The target was a CHC2 zinc finger from Nitrosomonadaceae.

Target sequence: MNATMRLLQDIKAYLSPRDFYRIELPTMASPRGDDWVNGGLCPFHADRHPGSYYVNLKTGAFCCFSCDANGGDIVSFLQLRDGLSFREALRKLADEWGV

Starting nanobody binder, numbered sequentially along its chain: QVQLQESGGGLVQAGGSLRLSCAASGITIRDFMLAWYRQTPGKQRERIAIIAFDGRTDYVDSVKGRFTISRDDAKNTMYLQMNSLIPEDTAVYYCNLSRTDYRGREEFWGRGTQVTVSS

A model of the two together, with the target as the first chain:
Amino acid sequence: MNATMRLLQDIKAYLSPRDFYRIELPTMASPRGDDWVNGGLCPFHADRHPGSYYVNLKTGAFCCFSCDANGGDIVSFLQLRDGLSFREALRKLADEWGV
Amino acid sequence: QVQLQESGGGLVQAGGSLRLSCAASGITIRDFMLAWYRQTPGKQRERIAIIAFDGRTDYVDSVKGRFTISRDDAKNTMYLQMNSLIPEDTAVYYCNLSRTDYRGREEFWGRGTQVTVSS
Repeated sequence: MNATMRLLQDIKAYLSPRDFYRIELPTMASPRGDDWVNGGLCPFHADRHPGSYYVNLKTGAFCCFSCDANGGDIVSFLQLRDGLSFREALRKLADEWGV
Repeated sequence: QVQLQESGGGLVQAGGSLRLSCAASGITIRDFMLAWYRQTPGKQRERIAIIAFDGRTDYVDSVKGRFTISRDDAKNTMYLQMNSLIPEDTAVYYCNLSRTDYRGREEFWGRGTQVTVSS
């Protein structure tokens, strides 16, 4: 297993999607579940009204039915939001979340 | 084998009502966003209604107030109640299921049902 895949495993073991999205989605209301929840204002388009953006607090998946942004985990979220490669997204997660 | 079967379409006079159903088999709709689309010849397929995991709905302006999307996860079926129909609502109506997981986006379509509104 290479260093990149070890870092991915560590990030997924250390950092829950719930904790990640609580910080990274400041307009998300306090979640009432551990699965799909409304994520507040979509970070991928000029969204003025919450309602179209959803995140999965267990898996990290996300989708917006207004702009069609989607991904399968928090790494994908960073790749799309910040225009990062897979390795750059892992490095950012490690740096910002102390992994 | 995933199958989506629309029903409830047909010919109706302007001002009338129809209720479309989309019954799913081979998959449980609970984990999907559900939508209705419609298409007229020569135009792109248009999403007209969507209902999310938590029951939140949205509609295009042309149907807002007249159409109501709903989901019955226990019956594995979604519905579109269509009231105050006008000839401009004539189209093929499709049901759509979509979700995203670690493997990417997954989407399923029904075969479509014709709705024809006559004056």

All structures and binding effects described here are model predictions, and none is an experimental finding.

## Candidate 1: R56N/T100I

The binder edits R56N/T100I came out ahead of the starting design in the prediction. In CDR2, Arg56 had rested against the target's Gly51, whereas the shorter Asn56 formed a hydrogen bond to that residue's backbone. In CDR3, Ile100 kept the contacts of Thr100 with the target's Asn70 and Gly71 while offering more nonpolar surface. Either change could have helped, despite the loss of a contact between binder Met33 and target Cys63. This design became the running best.

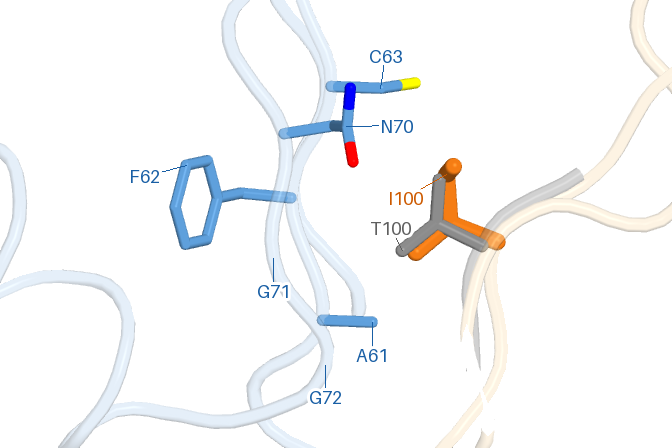
T100I beside target Cys63, Asn70 and Gly71, with the old side chain in gray, the new one in orange and target residues in blue. Each close-up shows one of several predicted models, with close polar atoms joined by dashes; some don't hold up in repeat predictions, and the text doesn't count them.

## Candidate 2: D101S

D101S ranked about level with the running best and was not kept. Both aspartate and serine at this CDR3 position only grazed the target's Gly72, so the negative charge seemed to contribute little.

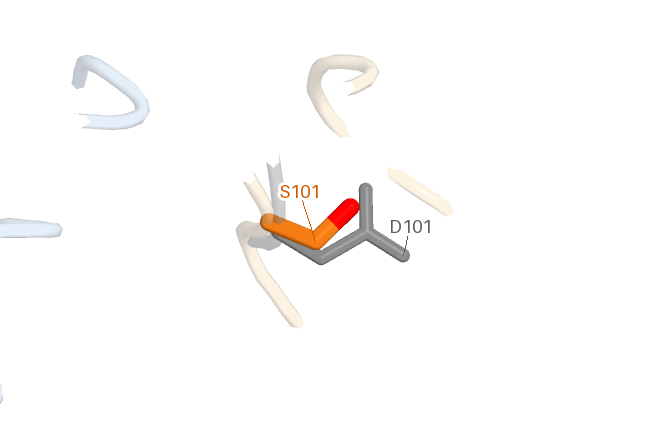
D101S, with no target residue close enough to be drawn.

## Candidate 3: F53I/D54L

F53I/D54L was predicted to bind far worse and was discarded. In CDR2 of the running best, Phe53 lay against the target's Trp36 and Tyr54, and binder Asp54 both touched and hydrogen-bonded to that tyrosine. The variant could not be placed reliably on the target. Aliphatic side chains offer neither a flat ring nor a hydrogen-bond partner, and either loss might have been responsible.

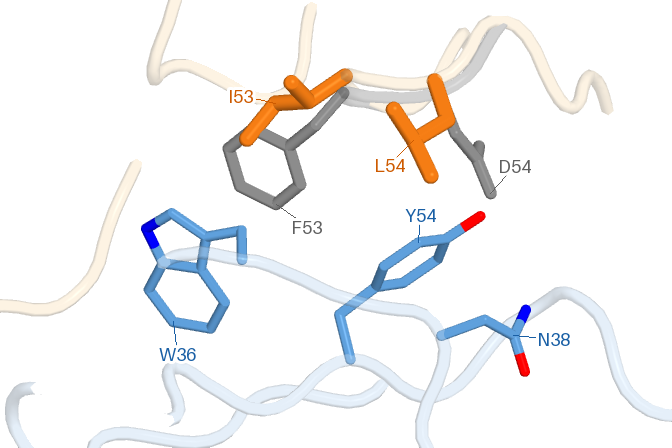
F53I/D54L laid onto the earlier design's pose, near target Trp36, Asn38 and Tyr54.

## Candidate 4: I100T/R105M

With I100T/R105M, the design ranked lower, and the running best stood. Thr100 still touched the target's Asn70 and Gly71. Arg105 in CDR3, which had lain against Asn70 in the starting design, formed a salt bridge with target Asp68 in the running best; neutral Met105 found no lasting partner. The lost charge pair was a plausible cause, though the smaller residue at 100 may have contributed.

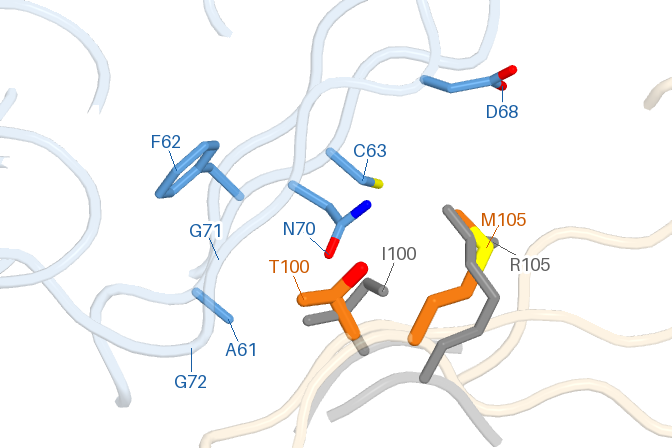
I100T/R105M near target Cys63, Asp68, Asn70 and Gly71.

## Candidate 5: S98R

The CDR3 edit S98R was predicted to be very harmful and was rejected. Ser98 had made no consistent contact with the target, yet with arginine there the binding arrangement became uncertain. The long side chain may have been hard to accommodate, but the contacts did not explain the result.

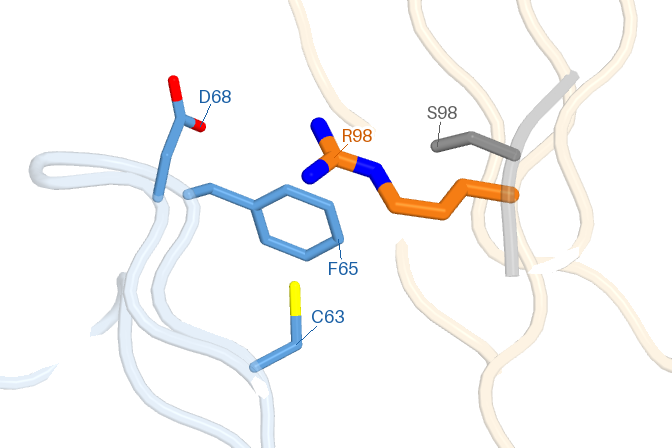
S98R near target Cys63, Phe65 and Asp68.

## Candidate 6: F53L/D58G

F53L/D58G fell far behind in the prediction and was dropped. No dependable model of the complex emerged. Leucine removed the binder's ring from target Trp36 and Tyr54, while glycine replaced a CDR2 aspartate that only brushed target Phe65. The ring seemed the likelier loss, although glycine could also have loosened the binder's backbone.

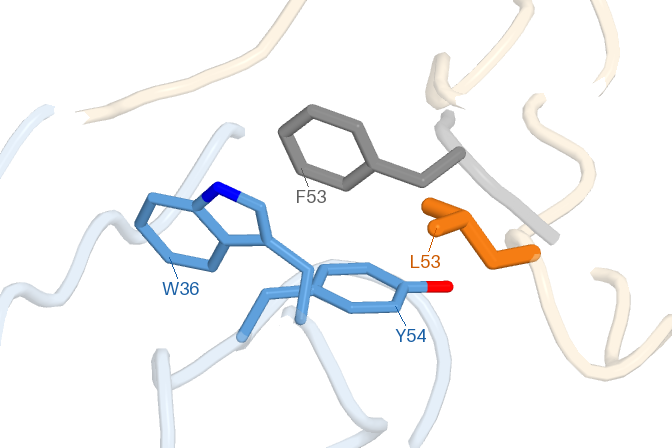
F53L beside target Trp36 and Tyr54.

## Candidate 7: I100F/R105P

I100F/R105P was predicted to bind worse than the running best and was not retained. Phe100 kept the contact with target Asn70 and reached Cys63 in place of Gly71. Pro105 gave up the salt bridge to target Asp68 and may also have constrained CDR3. Any benefit of a ring at 100 could therefore have been hidden by the proline.

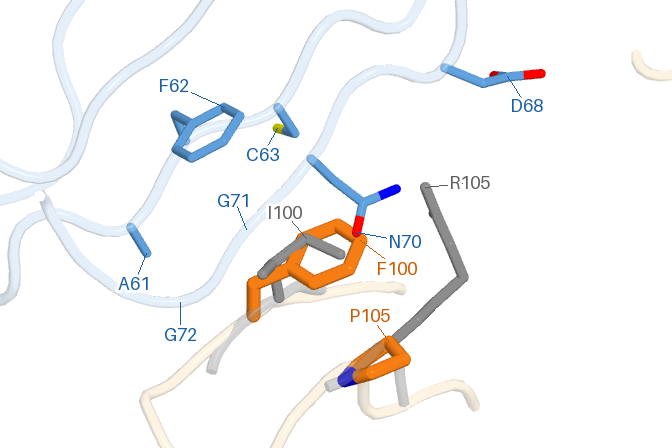
I100F/R105P near target Cys63, Asp68, Asn70 and Gly71.

## Candidate 8: M33L/F53W

M33L/F53W ranked higher and became the running best. Trp53 touched the target's Cys63 as well as Trp36 and Tyr54, which Phe53 had already covered. In CDR1, Leu33 kept methionine's contact with target Phe65 but not the one with Tyr54. Elsewhere, binder Ile100 gained a contact with Cys63, and binder Asp31 no longer sat close to the like-charged target Asp35. The broader indole ring plausibly suited this aromatic patch, but the two edits could not be credited separately.

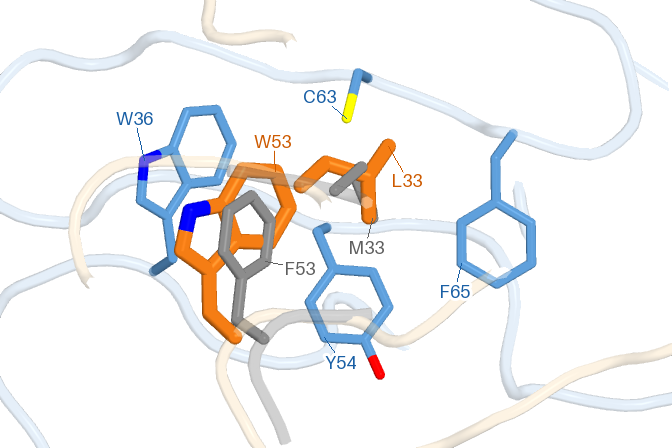
M33L/F53W with target Trp36, Tyr54, Cys63 and Phe65.

## Candidate 9: W53F/I100L

For W53F/I100L, predicted binding was far worse, and both edits were set aside. The variant had no trustworthy placement. The edits shrank the ring facing target Trp36, Tyr54 and Cys63 and moved the branch point of the side chain facing Cys63, Asn70 and Gly71. Phe53 had been compatible with earlier designs, so the difficulty may have come from Leu100 or from pairing Phe53 with Leu33 and Leu100.

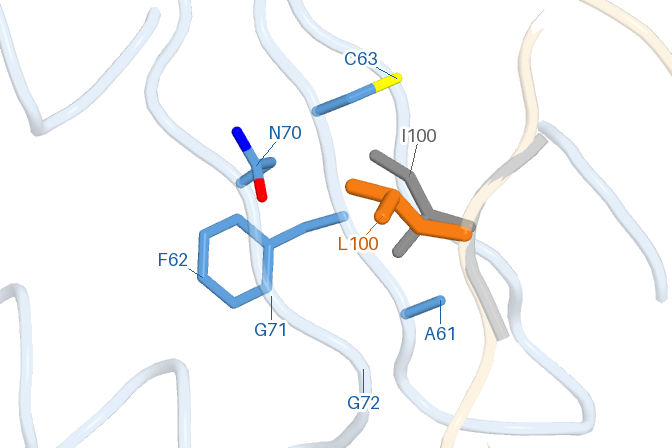
I100L near target Cys63, Asn70 and Gly71.

## Candidate 10: W53N/R105Y

W53N/R105Y ranked much lower, leaving the running best unchanged. The position of the binder on the target was no longer well defined. Small, polar asparagine could hardly cover the surface that Trp53 had occupied on target Trp36, Tyr54 and Cys63, and tyrosine lacked the charge to pair with target Asp68. Either loss could have mattered.

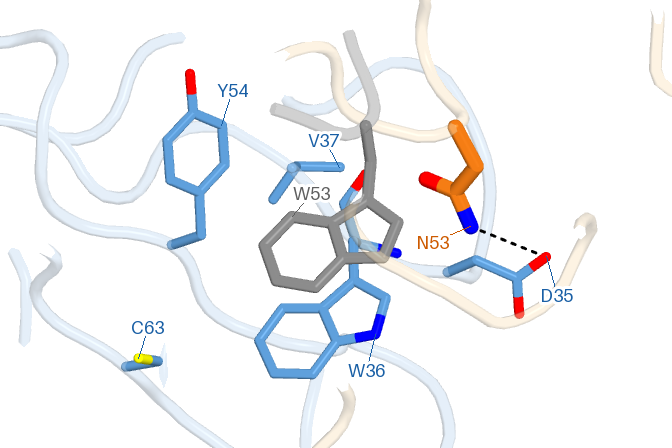
W53N near target Trp36, Tyr54 and Cys63.

## Candidate 11: I50Y/I100Y

The pair I50Y/I100Y came out behind in the prediction and was not adopted. In CDR2, Tyr50 touched target Phe65 as Ile50 had done, and binder Trp53 now reached Phe65 too. Tyr100 kept target Cys63 and Asn70 and exchanged Gly71 for Trp36. These added aromatic contacts did not explain the decline, though one of the larger rings may have fitted poorly.

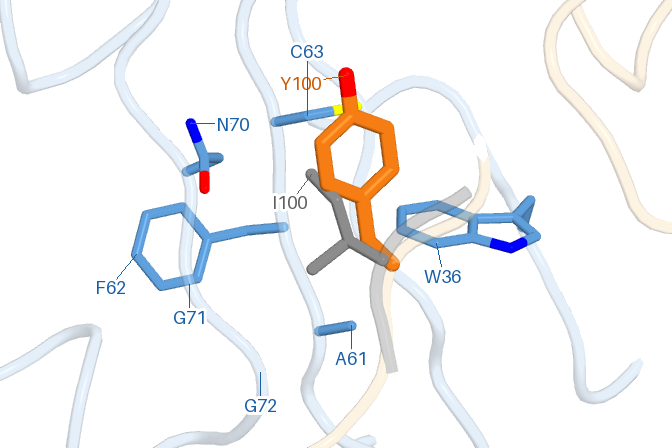
I100Y near target Trp36, Cys63, Asn70 and Gly71.

## Candidate 12: I50M/D101T

I50M/D101T was predicted to be strongly harmful and was discarded. Met50 still lay against target Phe65, and Thr101, like aspartate, only skimmed target Gly72, but binder Ile100 lost its contact with target Cys63. Since serine had been tolerated at 101, suspicion fell more on the flexible methionine, although branched threonine could have altered CDR3. The modest contact changes did not account for so large a drop.

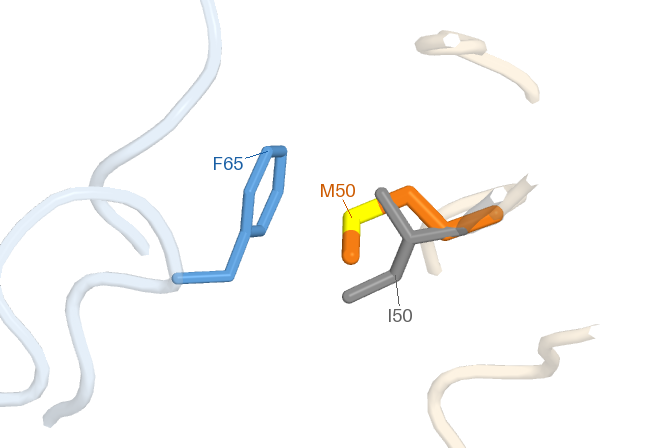
I50M beside target Phe65.

## Candidate 13: D54N

On its own, D54N was predicted to bind far worse, and it was rejected. Binder Asp54 had hydrogen-bonded to target Tyr54, and with asparagine the complex could not be modelled with confidence. The two side chains are almost the same size, which pointed to the carboxylate itself. A charged oxygen is a stronger acceptor for a tyrosine hydroxyl than an amide oxygen is.

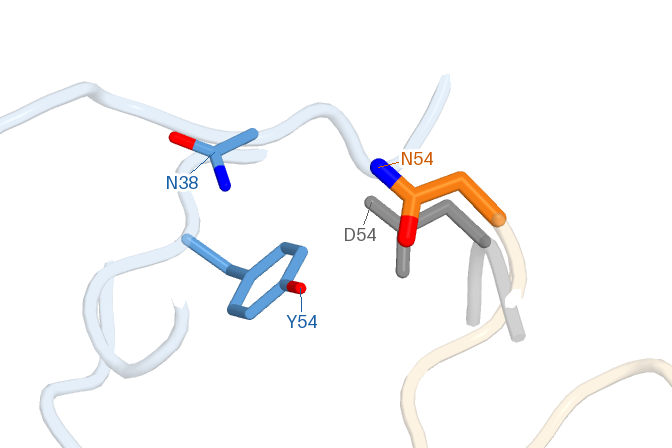
D54N near target Asn38 and Tyr54.

## Candidate 14: S98R

S98R, now made in the design carrying Leu33 and Trp53, was predicted to be harmless but offered no gain, so it was not kept. Unlike serine, Arg98 formed a salt bridge with target Asp68, and binder Ile100 gained a contact with target Trp36. A second partner for Asp68 may have added little beyond Arg105. The contrast with candidate 5 suggested that tolerance for this edit depended on the rest of the binder.

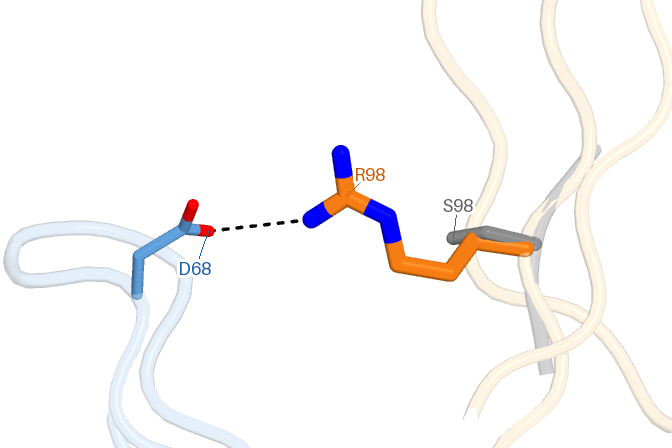
S98R beside target Asp68.

## Candidate 15: D58R/Y102N

D58R/Y102N left the ranking essentially unchanged, and the running best remained. Arg58 lay more fully against target Phe65 than aspartate had, while Asn102 in CDR3 stayed at the fringe of target Gly72, as tyrosine had. Tolerance of both a charge reversal and the loss of a ring suggested that these positions were peripheral, unless their effects cancelled.

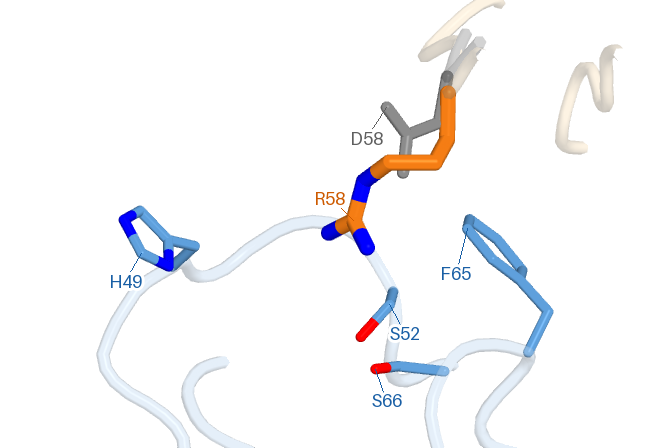
D58R near target His49, Ser52, Phe65 and Ser66.

## Candidate 16: I100Y

I100Y alone was predicted to bind better and became the running best. Tyr100 retained the contacts with target Cys63 and Asn70 and traded Gly71 for Trp36. Its ring probably suited the tryptophan surface, which binder Trp53 also touched. Candidate 11 had differed from this design only in having Tyr50, so that earlier setback could now be assigned to I50Y.

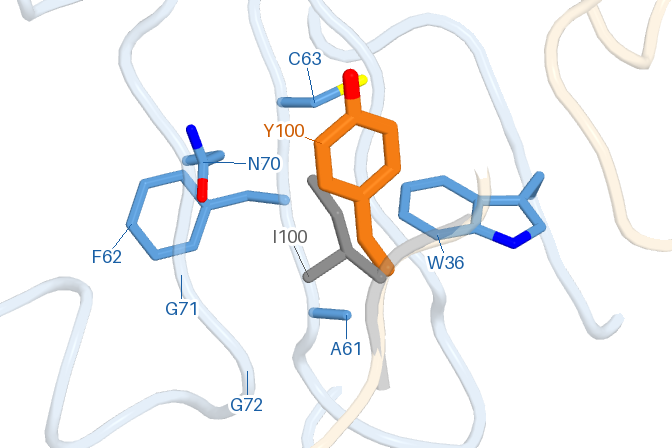
I100Y with target Trp36, Cys63, Asn70 and Gly71.

## Candidate 17: I50M/Y102F

I50M/Y102F ranked lower and was not carried forward. Met50 maintained the contact with target Phe65, and Phe102 remained only marginally in touch with target Gly72, so the contacts gave no clear reason. Methionine at 50 had now appeared in two lower-ranked designs, and tyrosine there had also been unfavorable. The compact, branched shape of isoleucine probably fitted this position best.

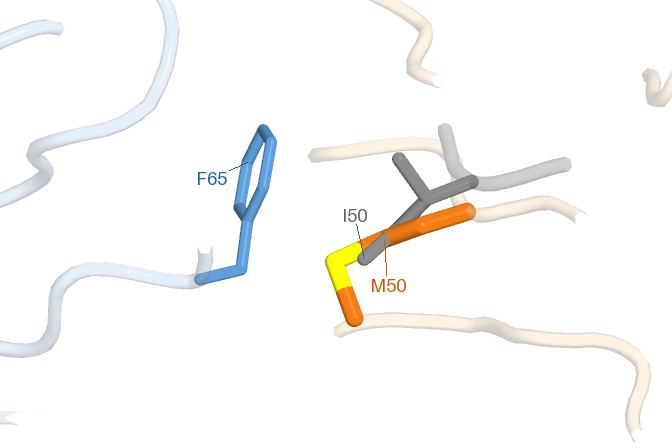
I50M next to target Phe65.

## Candidate 18: Y100K

Y100K came out far behind in the prediction and was dropped. Tyr100 had spanned target Trp36, Cys63 and Asn70, whereas the lysine variant had no convincing bound arrangement. A flexible chain with a charged tip was presumably a poor match for a patch that had accepted threonine, isoleucine and tyrosine, even with the target's acidic Asp68 nearby.

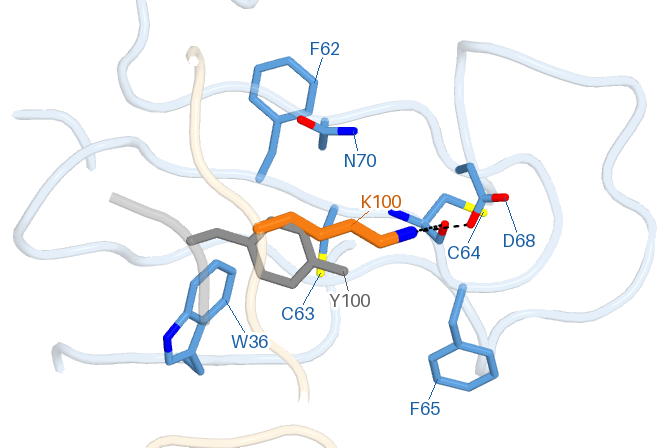
Y100K near target Trp36, Cys63, Asp68 and Asn70.

## Candidate 19: D54N/R105H

D54N/R105H was predicted to bind much worse and was also rejected. The edits removed the carboxylate that bonded to target Tyr54 and the arginine that paired with target Asp68, and the binder could not be positioned reliably. D54N had already had a similar effect alone, so the result said little about histidine at 105.

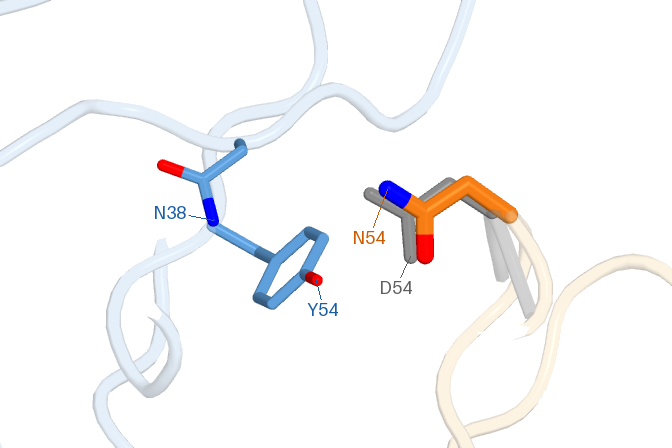
D54N laid onto the earlier design's pose, near target Asn38 and Tyr54.

## What the target wanted from a binder

The best design overall was candidate 16, carrying M33L/F53W/R56N/T100Y relative to the start. It ranked far higher than the starting nanobody, and its interface was predicted with confidence.

Final sequence: QVQLQESGGGLVQAGGSLRLSCAASGITIRDFLLAWYRQTPGKQRERIAIIAWDGNTDYVDSVKGRFTISRDDAKNTMYLQMNSLIPEDTAVYYCNLSRYDYRGREEFWGRGTQVTVSS

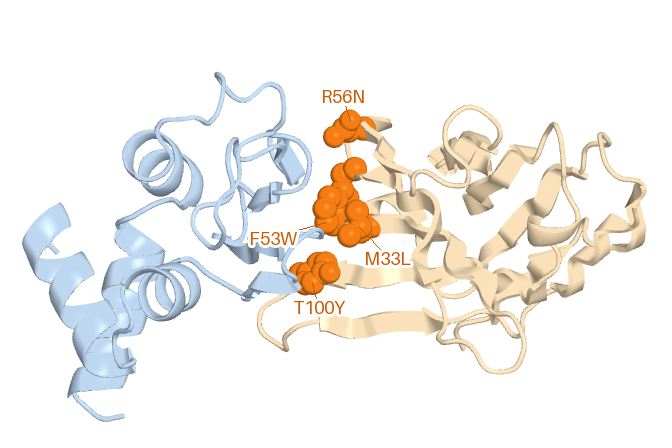
The whole final complex, with the target in pale blue, the binder in pale orange and the side chains that differ from the start as orange spheres.

The predictions favored broad aromatic side chains against the strand surface formed by the target's Trp36, Tyr54, Cys63 and Asn70. Binder Trp53 covered the first three, and Tyr100 touched Trp36, Cys63 and Asn70. The benefit of Tyr100 was shown by a single edit, while Trp53 arrived together with Leu33. Every design without a ring at 53 ranked far lower, although each carried a second edit.

Around target Tyr54, the predictions favored specific polar partners. Binder Asp54 supplied a carboxylate that even asparagine could not replace. Asn56 hydrogen-bonded to both Tyr54 and the backbone of target Gly51 in the final model, and Ala52 rested against the tyrosine.

At the target's loop residue Phe65, the favored design used the compact aliphatic side chains of Leu33 and Ile50. Framework Arg47, which was never varied, also touched Phe65 and hydrogen-bonded to its backbone. Target Asp68 paired with binder Arg105, and a positive charge there appeared worth keeping, though it was never replaced on its own. Binder positions 58, 101 and 102 tolerated some changes without any gain.

The predictions argued against neutralizing Asp54, placing lysine at 100 or putting tyrosine at 50, and less directly against methionine at 50 or the loss of the ring at 53. Arginine at 98 was at best neutral, even when it added a salt bridge.